# Mutating a nanobody against a Cellulomonas protein

The target is a polyketide cyclase/dehydrase/lipid transport protein from Cellulomonas.

Target sequence: MTKPAQTRASLSVGTALPVSRVADLAAKAASSVDDPAGRIRVEARSLNAVSLSVRDHIEGNELLRFDVLIDRALGRTNSRTMITTFTVKGGVSALMPPAKRKVVAFSAYETYMDWFVSGIVGEDPAALVTLVSGE

Starting nanobody, numbered sequentially along the chain: QLQLVESGGGLVQAGGSLRLSCTASGSTYLMGWFRQGPGKEREFVASIVGSSDNIYYVDSVKGRFTISRDNAKNTLYLQMNSLKSEDTAVYYCAALPRYSSSGGLHWGKGTRVTVSS

Folding the sequences together gives this model.
Amino acid sequence: MTKPAQTRASLSVGTALPVSRVADLAAKAASSVDDPAGRIRVEARSLNAVSLSVRDHIEGNELLRFDVLIDRALGRTNSRTMITTFTVKGGVSALMPPAKRKVVAFSAYETYMDWFVSGIVGEDPAALVTLVSGE
Amino acid sequence: QLQLVESGGGLVQAGGSLRLSCTASGSTYLMGWFRQGPGKEREFVASIVGSSDNIYYVDSVKGRFTISRDNAKNTLYLQMNSLKSEDTAVYYCAALPRYSSSGGLHWGKGTRVTVSS
């Protein structure tokens, strides 16, 4: 229970767009992220999930992993981002209380959510959005 | 309730420029412009999202329109250059509040842009 608060950060979307289009937009958002920590790779894609990682620029080592979980019910597509694998930053951050410690490459995840939501609301302006900041 | 007030619309000749403004009554996570032309559905134009001001444009306006935001003033701008007749529309400001729990886009009343030949 003493995970960093940042691991609770998530974007949830309810939309009329079909599952395949939401998955396409989730994948497209990855290529839009330009972050000093690394680049985002789509690791796997299924009917109900897009799995992604932040990979460092030098050797491509995985810094952070997250999913976009997607389902369809009652004519509405729902999606939710969720961090699945993370590393806590070292140095002064590691000395903080557990909830205040920082996640490596978290800014790339935030930027990803920004691009993903922008894609969704651009195609479905009636989409419903819930953003949890993790702080 | 987040309130959005647009201004800056008007009549302009093709090739001309206009600058639209939208002031929000509170802090926003996402702000953007949509437009609705005669006989058409409302379409996305451009958005700014998040603390890093990540910008997205529809292809038809890239290179001609520039979106920007002054977060201290809660004000969104759209600089529209090289205007074409197909840009004629009511332009709507849209936003997601920064501190809302959940919900959809909030909308302004719109400002009309007419591009004449």

All structures here are computer models, and all effects on binding are predicted from them, not measured.

Variant 1. Against the target, Ser52Arg makes for a better predicted binder. The binder's Ser52 has no steady contact, whereas arginine reaches Ser107 on the target's helix. Its length probably helps, and its positive charge may suit the target's nearby Glu110. This variant becomes the incumbent, the best design so far and the base for further mutation.

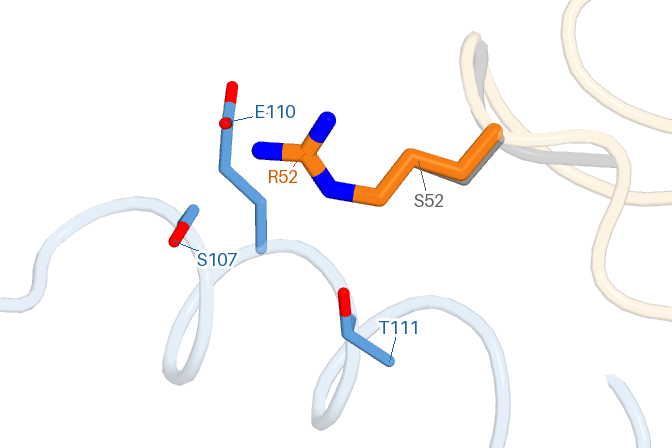
Ser52Arg, with the old side chain gray, the new one orange, and target residues Ser107, Glu110 and Thr111 blue. Throughout, dashed lines are the polar contacts of just the one model drawn; a bond that most other predictions lack is treated as absent in the text.

Variant 2. Think of Leu30Gln + Arg52Lys as a large downgrade to predicted binding. In the incumbent, Leu30 grazes target Val117, Ser118 and Val121, while Arg52 rests against target Ser107. The variant cannot be placed reliably on the target, so its contacts are unknown. A polar glutamine may be ill suited beside the valines, but either mutation could be responsible.

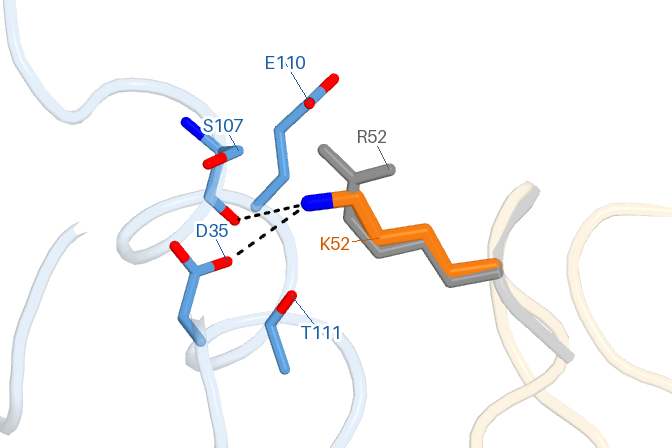
Arg52Lys, with target Asp35, Ser107, Glu110 and Thr111.

Variant 3. Where Arg52Asn + Leu105Tyr is made, predicted affinity falls steeply. The pair shortens the side chain that reaches target Ser107 and replaces the leucine lying against target Pro125 with a bulkier ring. Lost reach and crowding are both plausible, but no trustworthy bound structure emerges to distinguish them.

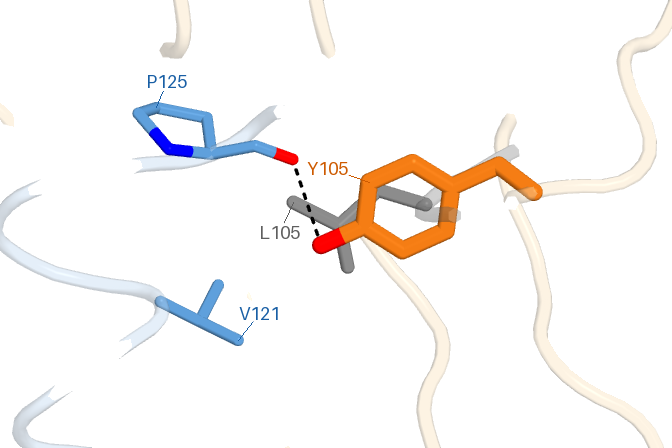
Leu105Tyr, with target Val121 and Pro125.

Variant 4. Following Arg52Thr, the target is expected to be bound less well than by the incumbent. Threonine gives up the contact with target Ser107 and only brushes Thr111 and Asp114 on the same helix. This single mutation supports the idea that binder position 52 benefits from a long side chain, and arginine stays.

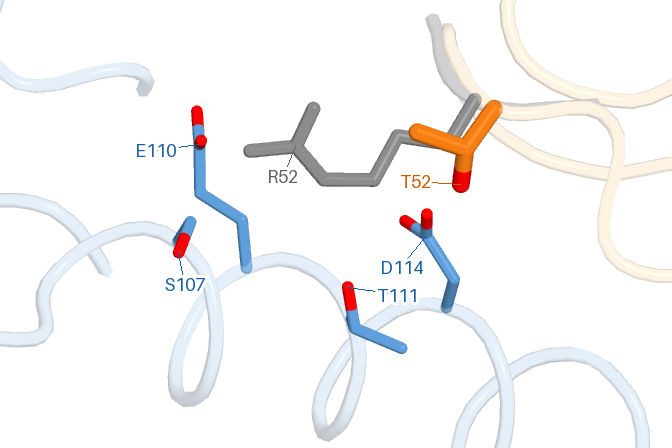
Arg52Thr, with target Ser107, Glu110, Thr111 and Asp114.

Variant 5. Here is what Ser101Asn does to the binder: it leaves predicted affinity about the same. Serine and asparagine both skim target Val129, Thr130 and Leu131, so exchanging one small polar group for another appears to add little. Ser101 is retained.

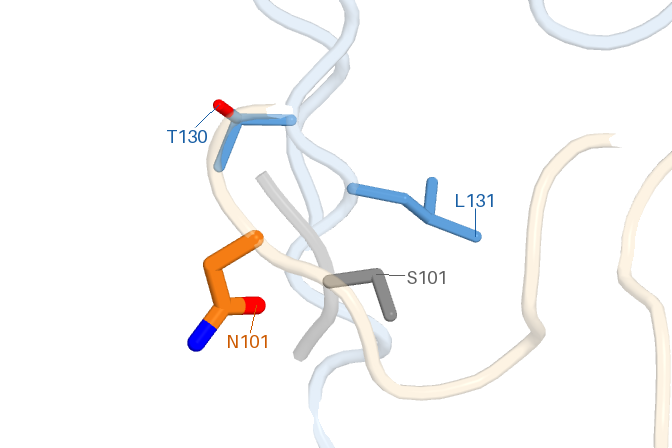
Ser101Asn, with target Thr130 and Leu131.

Variant 6. Applied to the incumbent, Ser100Ala + Gly104Arg favors binding in the model. Binder position 100 loses a faint contact with target Leu131. Where Gly104 only grazes target Ala127 and Leu128, arginine lies against Leu128 and hydrogen-bonds to the backbone of target Ala126. The binder's Ser101 also gains a backbone hydrogen bond with target Leu131. These gains seem to outweigh placing a positive charge near the target's Arg76, although the two mutations are not separated. Both are carried forward.

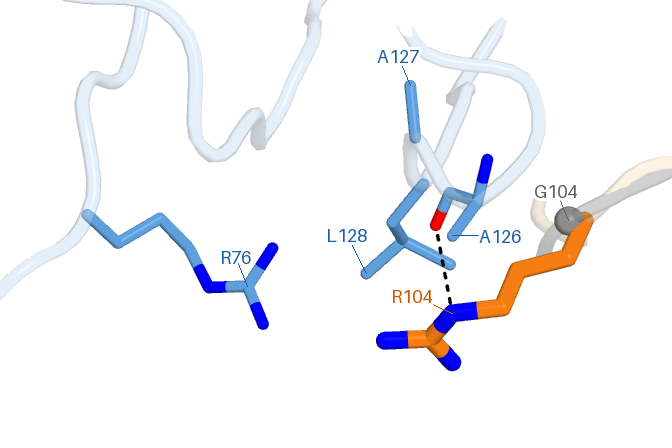
Gly104Arg, with target Arg76, Ala126, Ala127 and Leu128.

Variant 7. Ser102Phe makes for a worse predicted binder. The binder's serine sits against target Thr130 and hydrogen-bonds to it. Phenylalanine spreads across target Val129, Thr130 and Leu131 but cannot supply that bond, and the backbone bond from binder Ser101 to target Leu131 also disappears. Broader packing apparently fails to repay the lost hydrogen bonds, so Ser102 stays.

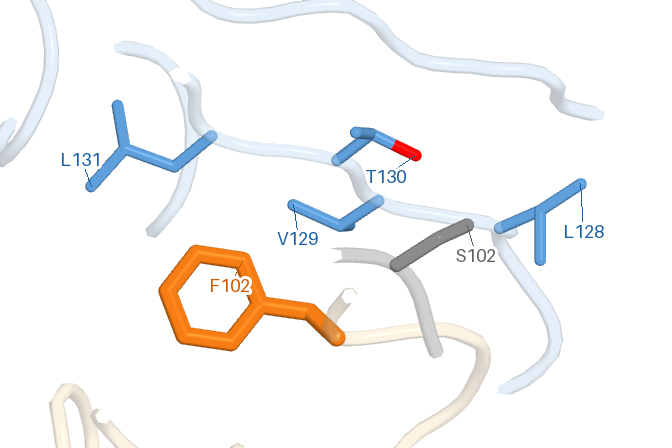
Ser102Phe, with target Leu128, Val129, Thr130 and Leu131.

Variant 8. Gly50His + Leu96Ile amounts to a severe downgrade in computed binding. The binder's Gly50 lightly touches target Asp114, while histidine finds no steady partner. Isoleucine keeps leucine's contact with target Val129, but binder Arg52 loses its hold on target Ser107. Replacing the flexible glycine may disturb the loop that carries Arg52, though this pair alone cannot establish that.

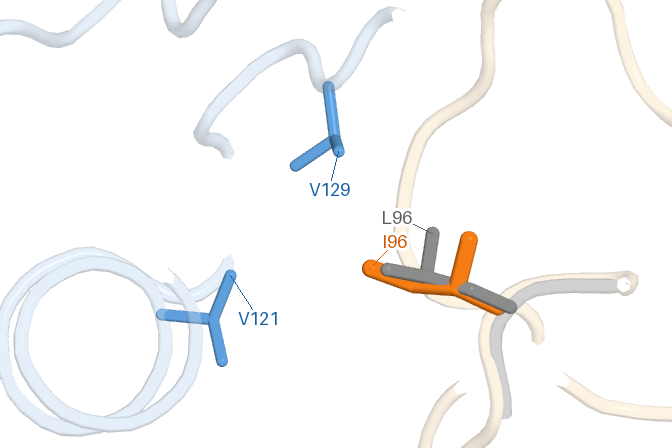
Leu96Ile, with target Val121 and Val129.

Variant 9. With Tyr56Ile + Gly103Tyr, modelled affinity drops. The binder's Tyr56 covers target Trp115, Ser118 and Gly119, and isoleucine no longer reaches Gly119. The new Tyr103 keeps glycine's backbone hydrogen bond with target Val129, but its ring adds no steady contact. Packing is also lost between binder Arg52 and target Ser107, and between binder Ser102 and target Thr130. These scattered losses may explain the result, and neither mutation is kept.

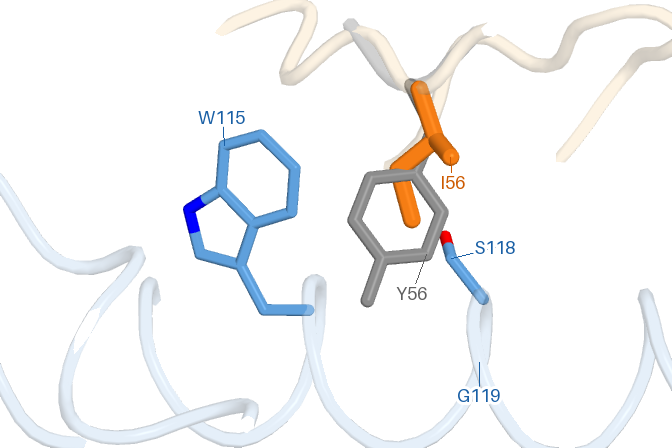
Tyr56Ile, with target Trp115, Ser118 and Gly119.

Variant 10. After Leu30Val + Asn54Tyr, the target is predicted to be bound far more weakly than by the incumbent. Valine shortens a side chain that only just reaches target Val117, Ser118 and Val121, while tyrosine replaces an amide that hydrogen-bonds to target Asp114. The modelled complex is too uncertain to show which change matters.

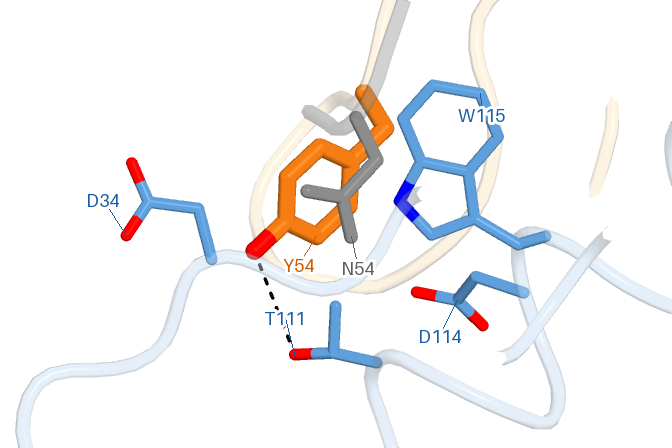
Asn54Tyr, with target Asp34, Thr111, Asp114 and Trp115.

Variant 11. The effect of Tyr56Glu + Gly103Ala is to raise predicted affinity. Glutamate keeps tyrosine's contact with target Trp115 but not those with Ser118 and Gly119, and alanine preserves the backbone bond to target Val129. Binder Val49 now meets target Ser118, and binder Ser102 shifts its packing from target Thr130 to Leu128. Hydrogen bonds are lost from binder Asn54 to target Asp114 and from binder Ser101 to target Leu131. This mixed exchange does not clearly explain the gain or credit either mutation. Both join the incumbent.

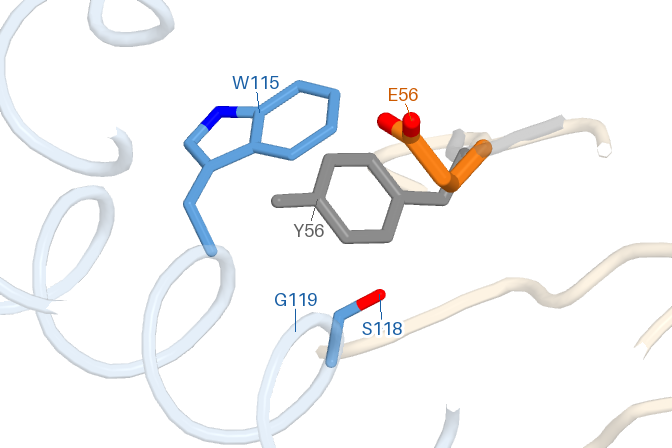
Tyr56Glu, with target Trp115, Ser118 and Gly119.

Variant 12. Applied to the new incumbent, Ser102Phe + Arg104Trp strongly disfavors predicted binding. Both rings lie against target Leu128, the phenylalanine also meets target Thr130, and binder Leu105 gains contact with target Val121. However, the hydrogen bonds to target Thr130 and the Ala126 backbone are gone. As in variant 7, trading polar bonds for aromatic bulk seems costly here, even though this variant removes the like charge near target Arg76.

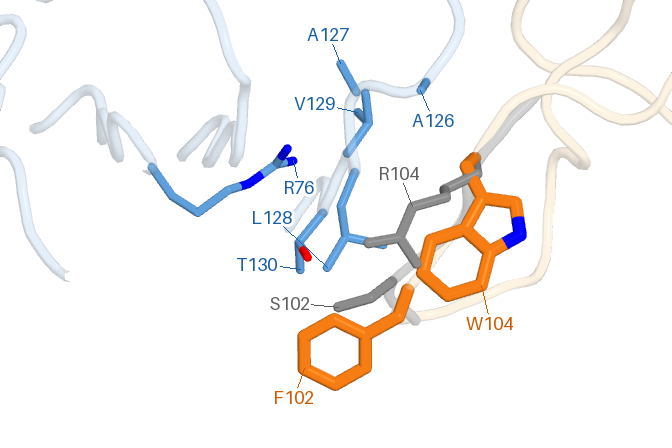
Ser102Phe + Arg104Trp, with target Arg76 and Ala126 through Thr130.

Variant 13. Against the target, Ser51Arg + Leu96Phe makes for a weaker binder in the model. Where the binder's Ser51 grazes target Asp114, arginine forms a salt bridge with target Glu110. Phenylalanine maintains the contact with target Val129, and binder Leu105 gains one with target Val121. These contacts look favorable and do not explain the loss: a new salt bridge is no guarantee of improvement.

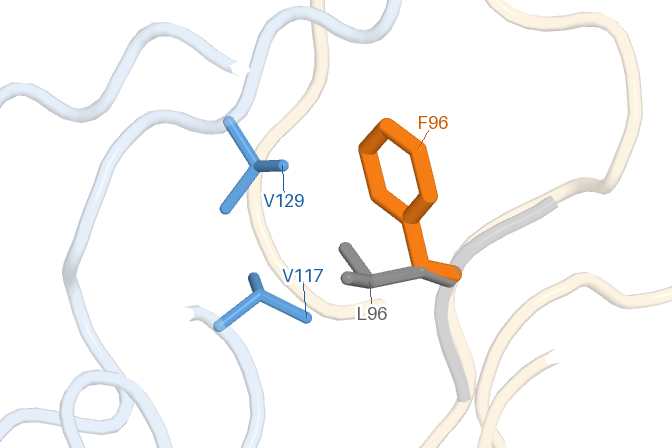
Leu96Phe, with target Val117 and Val129.

Variant 14. Think of Ala103Val as roughly neutral for predicted binding. The backbone hydrogen bond to target Val129 persists. Binder Ala100 gains a backbone bond with target Leu131, while binder Ser102 exchanges its packing on target Leu128 and its earlier bond to Thr130 for backbone-mediated bonds with target Val129 and Thr130. The gains and losses may cancel, and Ala103 stays.

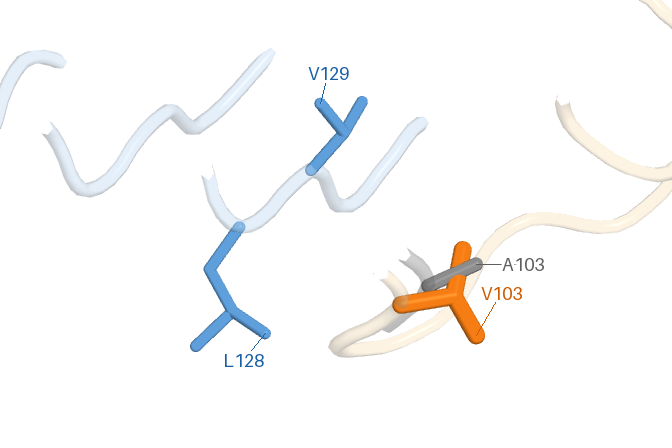
Ala103Val, with target Leu128 and Val129.

Variant 15. Where Leu96Tyr is made, computed affinity declines. Tyrosine retains leucine's contact with target Val129, reaches target Val121 and hydrogen-bonds to the backbone of target Ala127. Binder Leu30 also settles against Val121, while binder Ser102 loses contact with target Leu128. The contacts give no clear cause, but a ring may be too bulky at position 96, which would also fit variant 13.

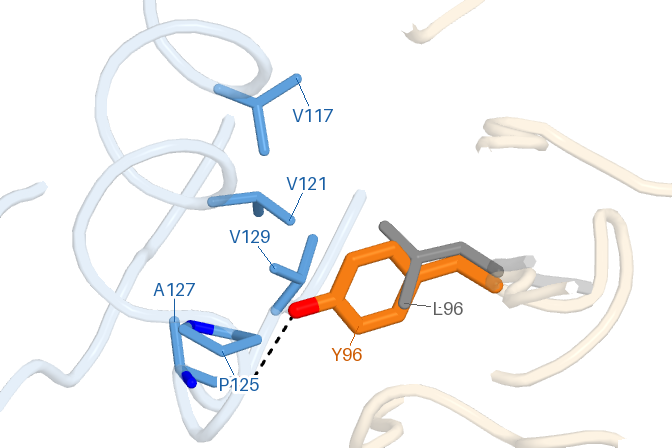
Leu96Tyr, with target Val117, Val121, Pro125, Ala127 and Val129.

Variant 16. Following Leu30Phe + Ala103Ser, the target is expected to be bound about as well as by the incumbent. Phenylalanine firms up leucine's glancing contact with target Val121, which binder Leu105 now meets too, and serine keeps the backbone bond to target Val129. Perhaps offsetting this, binder Val49 and Ser102 lose their packing against target Ser118 and Leu128, respectively. The incumbent stands.

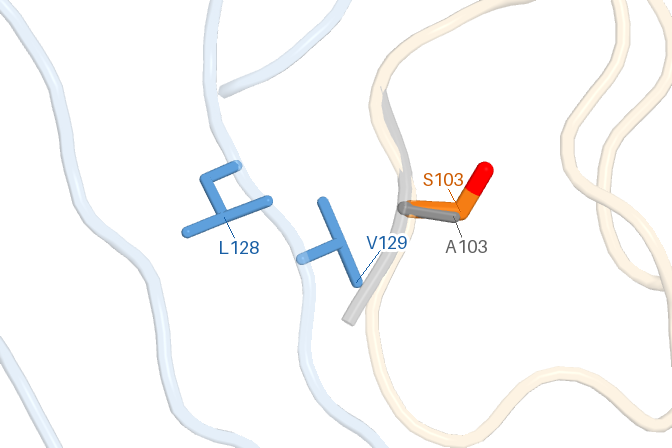
Ala103Ser, with target Leu128 and Val129.

Variant 17. Here is what Tyr29Ile + Val49Asn does: it lowers predicted affinity sharply. The incumbent's Tyr29 hydrogen-bonds to target Asp114 and lies against target Asp114, Val117 and Leu131, spanning helix and strand. Binder Val49 rests on target Asp114 and Ser118. The variant has no dependable bound arrangement. Losing the tyrosine's ring and hydroxyl is a plausible cause, but so is making position 49 polar.

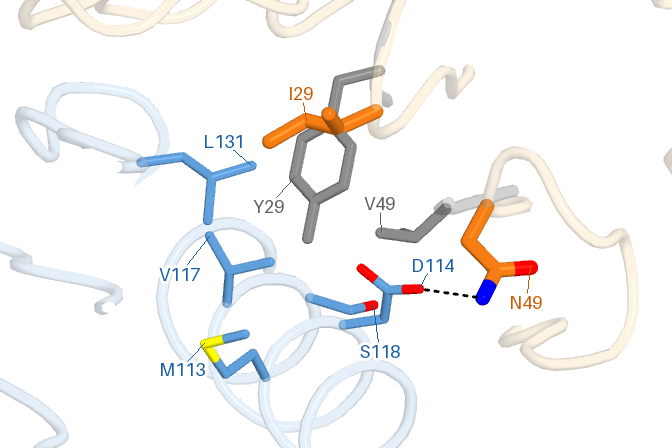
Tyr29Ile + Val49Asn, with target Met113, Asp114, Val117, Ser118 and Leu131.

Variant 18. Applied alone to the incumbent, Leu96Ile is predicted to be about neutral for binding. Either isomer sits against target Val129, and new contacts from binder Leu30 and Leu105 to target Val121 bring no clear benefit. This tolerance points to Gly50His as the likelier problem in variant 8, although the incumbent has changed since then. Leu96 is retained.

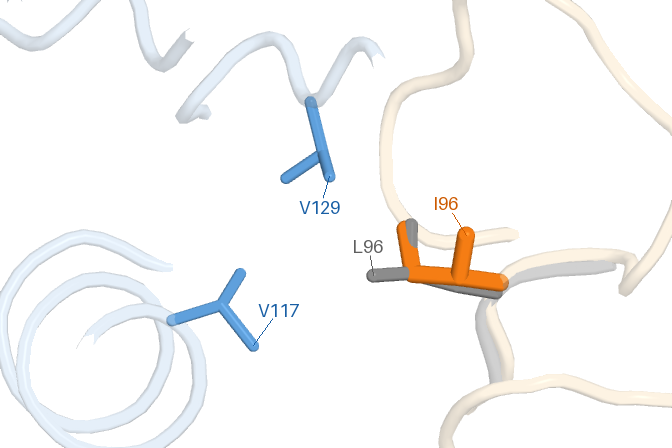
Leu96Ile, with target Val117 and Val129.

The best design overall is variant 11, which carries Ser52Arg + Tyr56Glu + Ser100Ala + Gly103Ala + Gly104Arg. It is predicted to bind far better than the starting nanobody, and its interface is modelled with confidence.

Final sequence: QLQLVESGGGLVQAGGSLRLSCTASGSTYLMGWFRQGPGKEREFVASIVGSRDNIEYVDSVKGRFTISRDNAKNTLYLQMNSLKSEDTAVYYCAALPRYASSARLHWGKGTRVTVSS

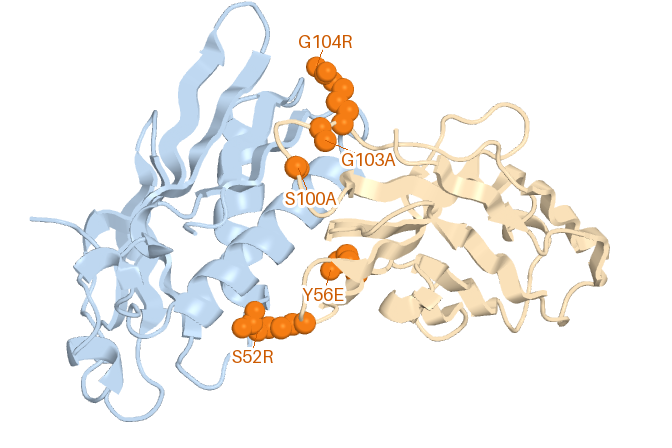
The whole final complex, with the target pale blue, the binder pale orange, and side chains that differ from the start as orange spheres.

The predictions favor a binder that holds both the target's helix and its neighboring strand. On the helix, binder Tyr29 supplies a ring and a hydrogen bond at target Asp114, with Val49 packing alongside. Binder position 52 does best with arginine, which in the final model forms a salt bridge with target Glu110. Binder Asn54 and Glu56 lie against target Trp115. Farther along, binder Phe44 meets target Gly122, and the hydrophobic Phe34, Leu105 and Trp107 of the binder surround target Pro125, though none of these is tested alone.

At the strand, the favored binder has leucine or isoleucine at 96 against target Val129, a small polar Ser102 bonded to target Thr130, and Arg104 reaching the backbone of target Ala126. Binder position 103 bonds through its backbone and appears to accept alanine, valine or serine. The predictions argue against aromatic rings at binder positions 96 and 102 and against shortening Arg52. Less certainly, because the evidence comes from paired mutations, they also discourage bulk at position 50, tryptophan at 104, and giving up the binder's Tyr29 and Val49.